The target is a bacterial DZIP3-like HEPN domain-containing protein.

Target sequence: MTNKTLLDRLSRLGMPLLNTQEGFDVNQTLVDVMKSRDPRLWEGFPVVLLNAAKDSNFNYDRVSGNLASSEKKKLHSLLLLSLALYGHYHLSAPWMKRFKTGFSDDEKTVLKRLRNSLVHNAPVEVDHDRFDAERFKKTFELYFEKEAESTRQKKDKYEELSLEYSLSQVFSPKQKELLKKKFEGMPLTKTEREYYSRTVKKKVVALANAELHRMAQQLAQR

Starting binder sequence: SSNMTEKEKKRMGLYWAVEQVMALEVQMEKLFKKIENGEPIDYDKLESLFAQDDIYTQQIEELLS

Predicted starting complex, target first:
Amino acid sequence: MTNKTLLDRLSRLGMPLLNTQEGFDVNQTLVDVMKSRDPRLWEGFPVVLLNAAKDSNFNYDRVSGNLASSEKKKLHSLLLLSLALYGHYHLSAPWMKRFKTGFSDDEKTVLKRLRNSLVHNAPVEVDHDRFDAERFKKTFELYFEKEAESTRQKKDKYEELSLEYSLSQVFSPKQKELLKKKFEGMPLTKTEREYYSRTVKKKVVALANAELHRMAQQLAQR
Amino acid sequence: SSNMTEKEKKRMGLYWAVEQVMALEVQMEKLFKKIENGEPIDYDKLESLFAQDDIYTQQIEELLS
């Protein structure tokens, strides 16, 4: 039997880790991963959690409530390891911050220790559970490599359409009208002000691709 | 191998955050279109989308600084 990463095995089976809106239960999926006691599935837990948390029905307390006491401890260990892993790769989301805000000083100390272990590929130990940092990072990077390919295709699209053209495509005719009103000092309704405040955010998203713009300018000068 | 540089890891986080913002903006655009049409909308949902969008946007700005 070939030794495959958890992410690769799941991909070959054609099973999406994310819930569709039509009845896939992300909470039960997390429970099933915890109850499987399969170390290879646990190596994929950070990926499963990251995607499950995108689902509006995700509820950590429901996952925990369906587990025995020893399984709850392992869930908590994998949660801390997952949050350390996300921080290692600079992923931050509102739900991650809500967990961290509620952590005790002991949990914050464990999180800091786990972050250091990931940097040095040191053995990762949480509450008597020992994990291979290299395998956790490799599994996460393989999943993210597949997601990064999709993101890289979007980056390539921006390079094709120059940043200035892309910015012009982001503003709807209504948004352009409101921007003009604002610069001319004309009053905006409450709804119009909400639209105006969002045009700045589209510029921020476009500026996040500033490296793409620089590359496109270099190619245009060839 | 997991030999990603700090710059490469920050780029991974940046691309992920951009993806989240783009997904949220699709949802907000649908609600804005309903407002333009005079249709009733879920204002609590809209406020939640704004709050999430602000957090991801701040993350993007931090990663670019």
């Amino acid at each position: 039997m070939t030794n495959k990463t958890l992410l690769d095995r799941l991909s070959r089976l054609g099973m999406p880790l994310l819930n569709t809106q039509e009845g896939f239960d992300v909470n039960q999926t997390l429970v099933d991963v915890m109850k499987s006691r399969d170390p290879r599935l646990w190596e994929g837990f950070p990926v499963v959690l990251l995607n499950a948390a995108k689902d509006s029905n995700f509820n950590y307390d429901r996952v925990s409530g369906n587990l025995a006491s020893s399984e709850k401890k392992k869930l908590h260990s994998l949660l801390l390891l997952s949050l350390a892993l996300y921080g290692h790769y600079h992923l931050s989301a509102p739900w991650m911050k809500r967990f961290k805000t509620g952590f005790s000083d002991d949990e914050k100390t464990v999180l800091k220790r786990l972050r250091n272990s990931l940097v040095h590929n040191a053995p990762v130990e949480v509450d008597h559970d020992r994990f291979d940092a290299e395998r956790f990072k490799k599994t996460f990077e393989l999943y993210f490599e597949k997601e990064a390919e999709s993101t890289r295709q979007k980056k390539d699209k921006y390079e094709e359409l120059s940043l200035e053209y892309s910015l012009s495509q982001v503003f709807s005719p209504k948004q352009k009208e409101l921007l003009k009103k604002k610069f001319e000092g004309m009053p905006l309704t409450k709804t119009e002000r909400e639209y105006y405040s969002r045009t700045v955010k589209k510029k921020v998203v476009a500026l996040a691709n500033a490296e793409l713009h620089r590359m496109a300018q270099q190619l245009a000068q060839r | 191998s997991s030999n990603m540089t700090e710059k490469e890891k920050k780029r991974m986080g940046l691309y992920w955050a951009v993806e989240q913002v783009m997904a949220l903006e699709v949802q907000m655009e649908k609600l804005f279109k309903k407002i333009e049409n005079g249709e009733p909308i879920d204002y609590d949902k809209l406020e939640s989308l704004f709050a999430q969008d602000d957090i991801y946007t701040q993350q993007i700005e931090e990663l670019l600084s």

All structures and binding effects described here are computed predictions, not laboratory measurements.

Trial 1 combines L14E, E36Q and L64I, and predicted binding stays about the same. On the binder's first helix, Glu14 gains a salt bridge to target Lys155, while Gln36 loses a faint contact with target Lys174. On the second helix, Ile64 leaves target Ala208. The binder also shifts and gives up salt bridges to target Arg198, which may offset the gain. The starting design remains the running best.

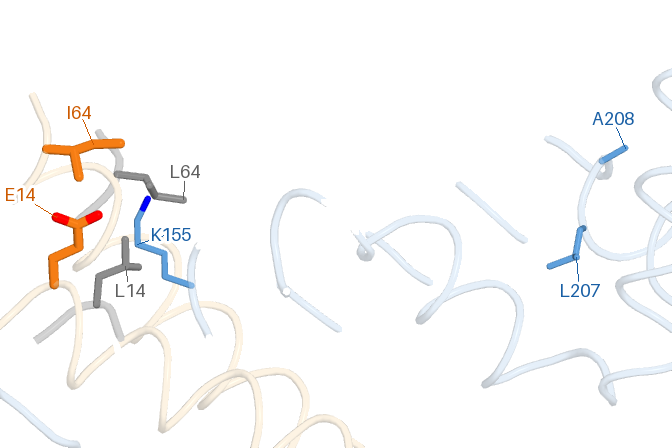
L14E and L64I near target Lys155 and Ala208, with old side chains in gray, new ones in orange and target residues in blue. Here and below, any dashes link polar atoms that lie close in one sampled model; the text goes by what most predictions agree on, which may be fewer bonds.

Trial 2 makes M12D, G13I and T57V, and the modelled interaction gets far weaker. No reliable bound structure emerges. Binder Met12 had rested against target Tyr89, Phe140 and Phe144, an aromatic patch likely to suit a charged aspartate poorly. Isoleucine may also crowd the spot where binder Gly13 skims target residues 89 to 91, but the changes cannot be judged separately.

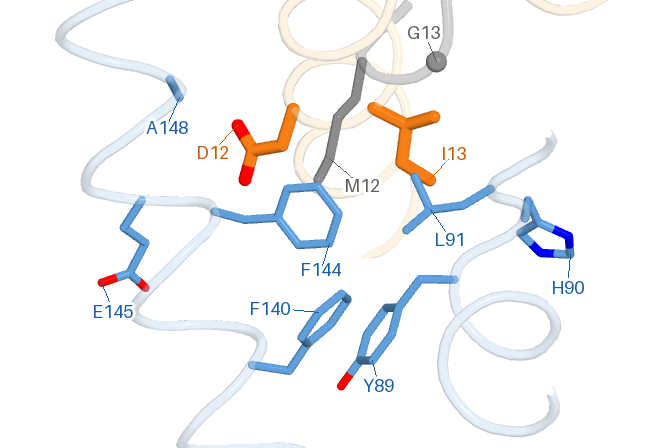
M12D and G13I with target Tyr89, His90, Leu91, Phe140 and Phe144.

Trial 3, with M12F, F32M and D54E, is predicted to bind about as well as the running best. Binder Phe12 still meets target Tyr89 and Phe144, suggesting that the patch accepts another large hydrophobic group. Binder Met32 keeps target Tyr195 but loses Arg198, and in the shifted pose binder Glu54 pairs with target Lys202 instead of Arg198. The changes are set aside.

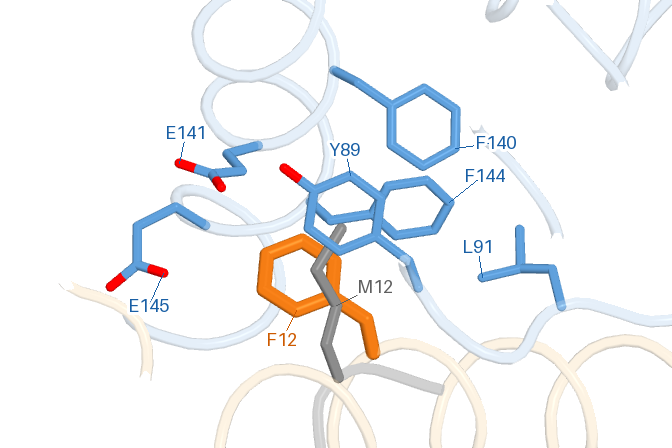
M12F beside target Tyr89, Glu141 and Phe144.

Trial 4 pairs E25N with F32M and is predicted to bind more tightly. Midway along the first helix, binder Glu25 only grazed target Lys202. Asn25 lies against target Ser172 and hydrogen bonds to Gln175, Lys203 and the backbone of Val170, a site that plausibly suits an amide able to both donate and accept. Binder Met32 stays on target Tyr195.

The binder moves, bringing its Val18 and Val21 onto target Val170 and its Tyr15 onto target Ser166, while its Asp53 and Asp54 release target Arg198. The contacts point toward Asn25, though it is not tested alone. Both changes enter the running best.

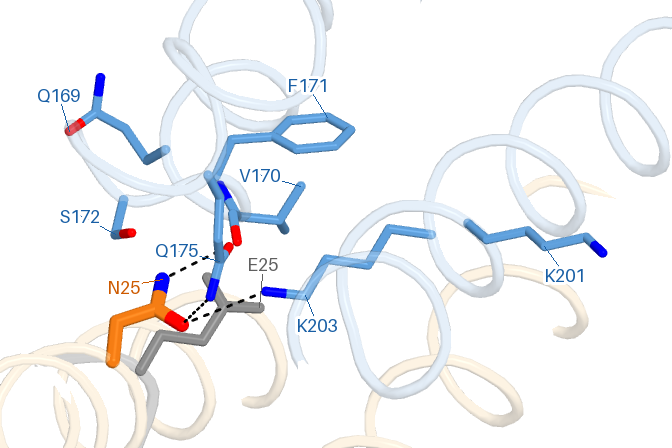
E25N among target Val170, Ser172, Gln175 and Lys203.

In trial 5, N25E and E61V are predicted to destabilize the complex. Binder Glu25 forms a salt bridge with target Lys203 but loses the asparagine's hydrogen bond network; a carboxylate cannot donate to a backbone carbonyl. On the second helix, binder Val61 keeps target Ala206 but loses the hydrogen bond to Asn209. Either loss could contribute.

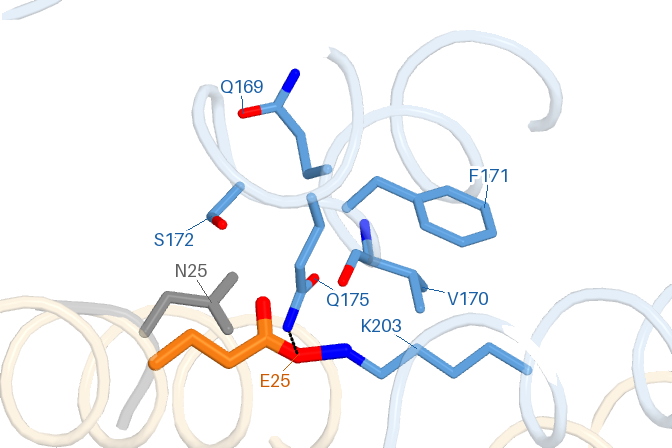
N25E with target Val170, Ser172, Gln175 and Lys203.

Trial 6 tests S1Y alone, leaving predicted binding essentially unchanged. Serine at the binder's N-terminus only brushed target Glu134, whereas tyrosine leans on target Lys138. A contact from a probably mobile chain end may be worth little, and the change is not kept.

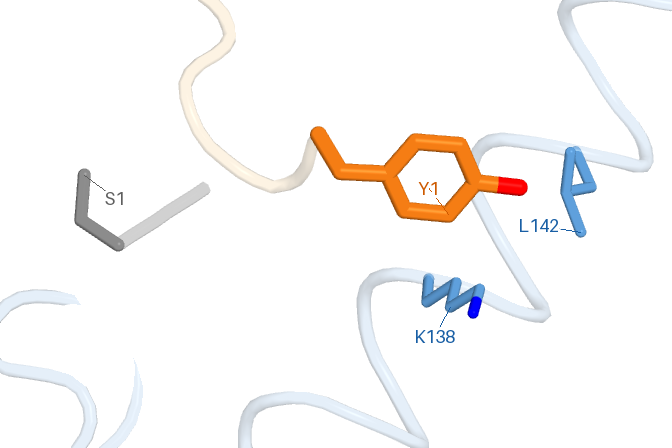
S1Y near target Lys138 and Leu142, with the old binder laid onto the new pose.

Trial 7 introduces Q59Y and E61N on the second helix, and the modelled interaction holds level. Binder Tyr59 preserves glutamine's hydrogen bond to the backbone of target His90 and adds packing against that residue. Binder Asn61 trades a hydrogen bond with target Asn209 for one with the backbone of Ala210. These look like even exchanges, and the running best stands.

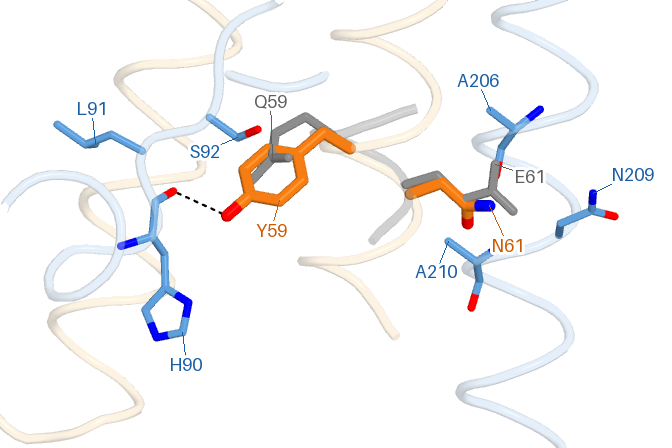
Q59Y and E61N with target His90, Ser92, Ala206, Asn209 and Ala210.

With R11K and E47R in trial 8, predicted binding is weaker. Binder Arg11 had only a marginal contact with target Leu163, which lysine loses. The likelier cost is on the second helix, where binder Glu47 formed a salt bridge with target Arg198. Arginine there carries the same charge as that partner and finds no lasting contact.

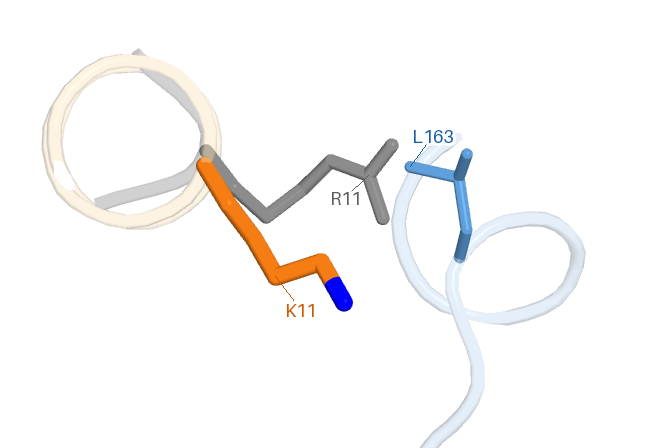
R11K near target Leu163.

Trial 9 combines K9N, K10T and E47R, and is predicted to bind far worse. Binder Lys9 reached target His88 and Tyr89, hydrogen bonding to the histidine, but the shorter Asn9 touches only Tyr89. Binder Thr10 scarcely reaches target His90, where lysine had lain, and the salt bridge to target Arg198 is again lost. The steeper fall than in trial 8 suggests that long side chains matter early in the first helix.

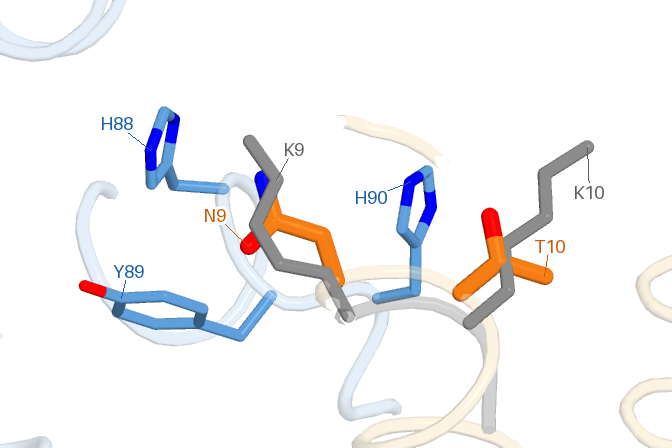
K9N and K10T beside target His88, Tyr89 and His90.

Trial 10 makes W16E, M32W and I60Q, which are predicted to destabilize the complex greatly. The variant cannot be placed with confidence, so only the old contacts offer clues. Binder Trp16 sat among target Leu50, Leu91, Ser92 and Phe144, a mostly nonpolar pocket where burying glutamate should be costly. Added bulk beside target Tyr195 and a polar group near target Leu167 and Val170 may also hurt.

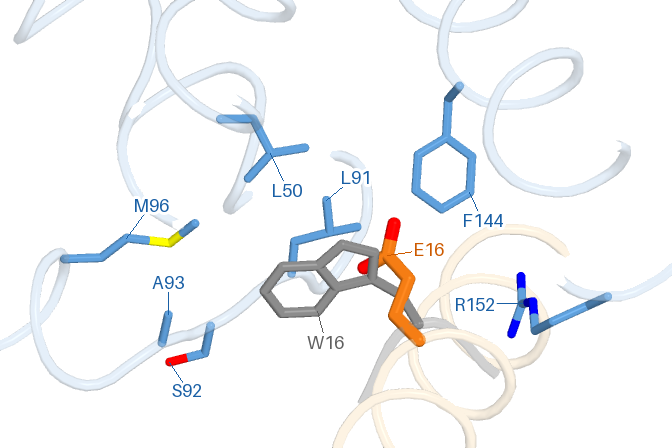
W16E among target Leu50, Leu91, Ser92 and Phe144, with the variant laid onto the earlier design's pose.

In trial 11, the single change K33D makes the modelled interaction stronger. Neither lysine nor aspartate at this first-helix position holds a steady contact with the target here, so direct contacts do not explain the result. One possibility is that a negative charge sits more comfortably in the neighborhood of target Lys174. Asp33 joins the running best.

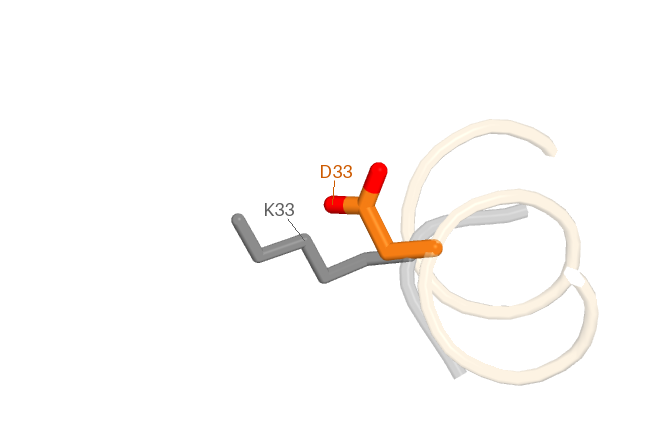
K33D, with no target residue close enough to be drawn.

Trial 12, E36Y, is predicted to bind more weakly. Near the end of the first helix, binder Glu36 formed a salt bridge with target Lys174 despite lying close to the like-charged Glu192. Tyrosine removes both charge interactions and lies against target Lys174, Thr191 and Glu192, while binder Met28 loses target Tyr195. The salt bridge appears to be worth more than the new packing.

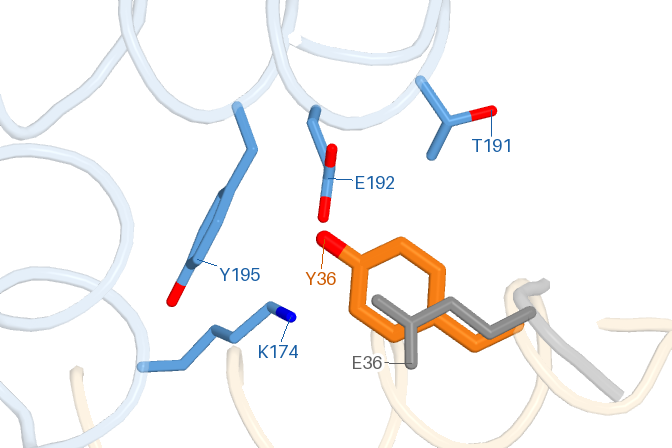
E36Y with target Lys174, Thr191, Glu192 and Tyr195.

Trial 13 brings W16F, E29D and S65Q, and predicted binding is stronger. Binder Phe16 keeps target Leu50, Leu91 and Ala93, exchanging Ser92 and Phe144 for Met96, so the pocket still holds an aromatic ring. Binder Asp29 retains the hydrogen bonds to target Ser172, Tyr195 and the Lys174 backbone, and its own backbone now bonds to Tyr195. The binder's terminal Gln65 touches target His213, as serine did. Elsewhere, binder Glu19 gains a salt bridge to target Lys54. No single change can take the credit, and all three are carried forward.

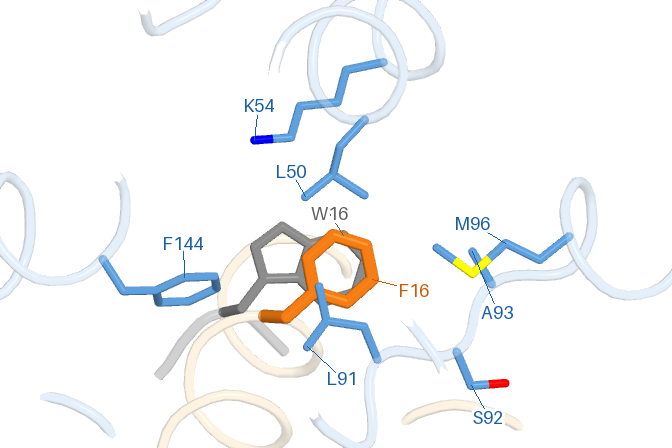
W16F among target Leu50, Lys54, Leu91, Ala93 and Met96.

Trial 14 tests T57Q, and the modelled interaction gets weaker. Both side chains rest against target Lys203 from the second helix, so the contacts give no clear reason. The compact threonine may simply fit this space better than a longer, more flexible glutamine.

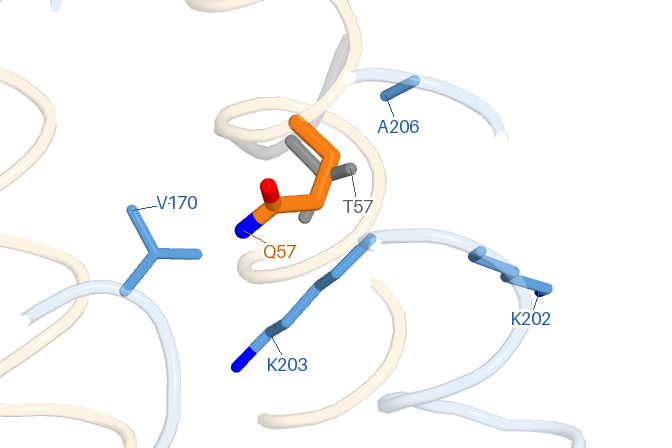
T57Q near target Val170, Lys202, Lys203 and Ala206.

Q59H, in trial 15, makes no appreciable difference to predicted binding. In the running best, binder Gln59 has only a glancing contact with target Ser92, whereas histidine hydrogen bonds to the backbone of target His90. The new bond may do little more than replace one with water. Gln59 stays.

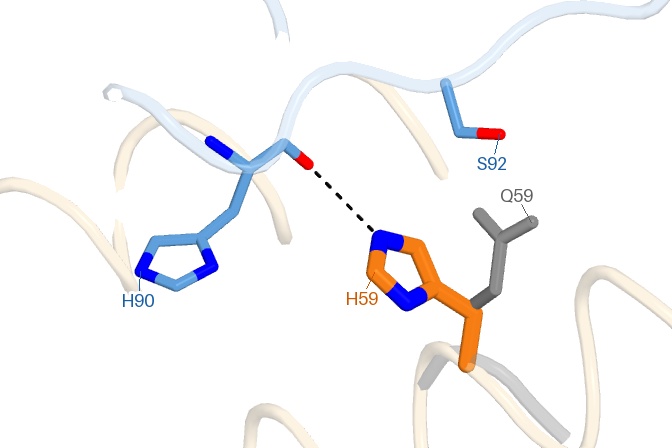
Q59H beside target His90 and Ser92.

Trial 16 makes K9R, and the complex is predicted to be about as stable as before. Binder Arg9 covers target His88 and Tyr89 as lysine did, adding a hydrogen bond to the His88 backbone. Either long, positive side chain seems to serve, and the running best keeps lysine.

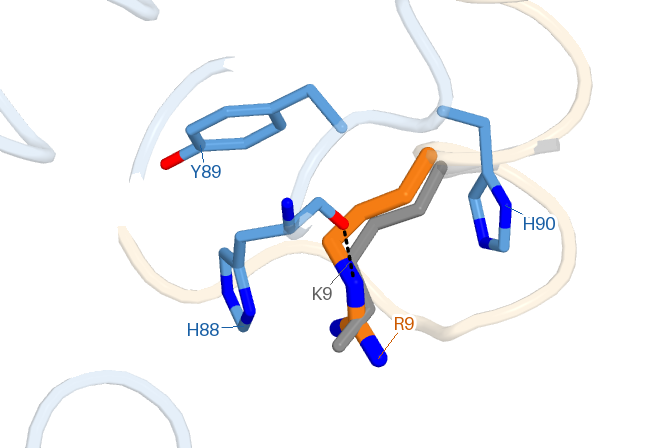
K9R with target His88, Tyr89 and His90.

Trial 17 combines M12L, D54E and E61V, and is predicted to bind worse. Binder Leu12 retains target Phe144 but loses Tyr89 and Phe140, perhaps because it lacks methionine's reach. Binder Glu54 keeps the salt bridge to target Lys202 without aspartate's close packing, and binder Val61 loses target Asn209. Both variants carrying E61V have weaker predicted binding, though neither isolates it.

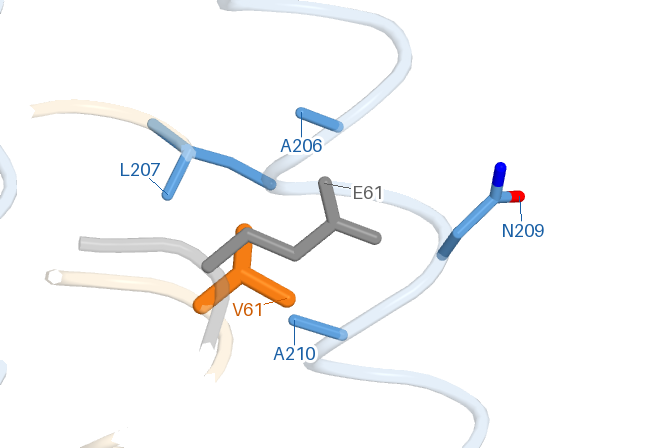
E61V near target Ala206, Asn209 and Ala210.

With N25W alone in trial 18, predicted binding is far weaker. The hydrogen bonds from binder Asn25 to target Val170, Gln175 and Lys203 disappear, and tryptophan lies instead against target Thr199, Lys202 and Lys203. The binder is displaced, its Tyr15 leaving target Ser166 and its Val21 leaving target Val170. The ring is probably too large for this polar site, and new hydrophobic contacts elsewhere do not compensate.

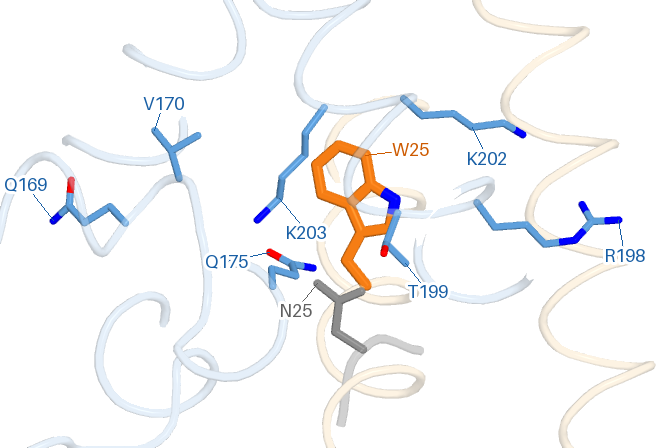
N25W with target Val170, Gln175, Thr199, Lys202 and Lys203.

The best design overall comes from trial 13. It carries W16F, E25N, E29D, F32M, K33D and S65Q, and is predicted to bind far more tightly than the starting binder.

Final binder sequence: SSNMTEKEKKRMGLYFAVEQVMALNVQMDKLMDKIENGEPIDYDKLESLFAQDDIYTQQIEELLQ

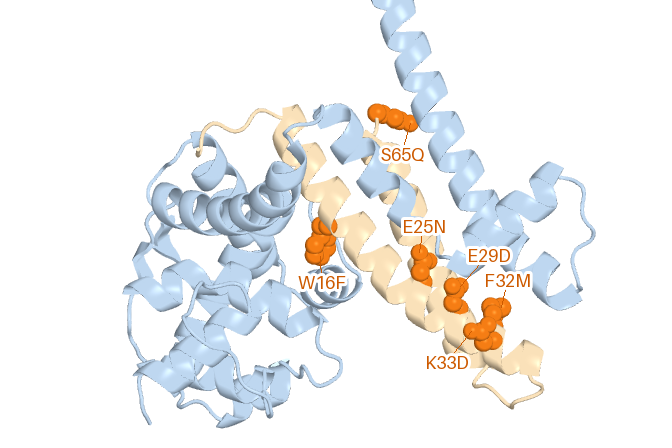
The whole final complex, with the target in pale blue, the binder in pale orange and side chains that differ from the start as orange spheres.

The predictions favor a first helix that begins with long side chains and continues with hydrophobic anchors. Lysine or arginine at binder position 9 and lysine at 10 reach target His88, Tyr89 and His90. Methionine at binder position 12, or perhaps phenylalanine, covers the target's aromatic patch, and an aromatic ring at 16 fills the pocket at target Leu50 and Leu91.

Farther along, the preference turns polar. Binder position 25 favors a small amide that can bond to the target's Val170 backbone, Gln175 and Lys203. Acids at binder positions 29, 33 and 36 surround target Lys174, and in the final model binder Asp33 also forms a salt bridge with it. On the second helix, acids at 47, 53 and 54 meet target Arg198, Lys203 and Lys202 respectively, threonine is preferred to glutamine at 57, and binder Glu61 hydrogen bonds to target Asn209. Binder positions 1 and 59 tolerate the substitutions tried without benefiting.

Single changes argue against a bulky ring at binder position 25, lysine at 33 and tyrosine at 36. Combined changes suggest, less firmly, avoiding acids at 12 and 16, short side chains at 9 and 10, a positive charge at 47 and valine at 61.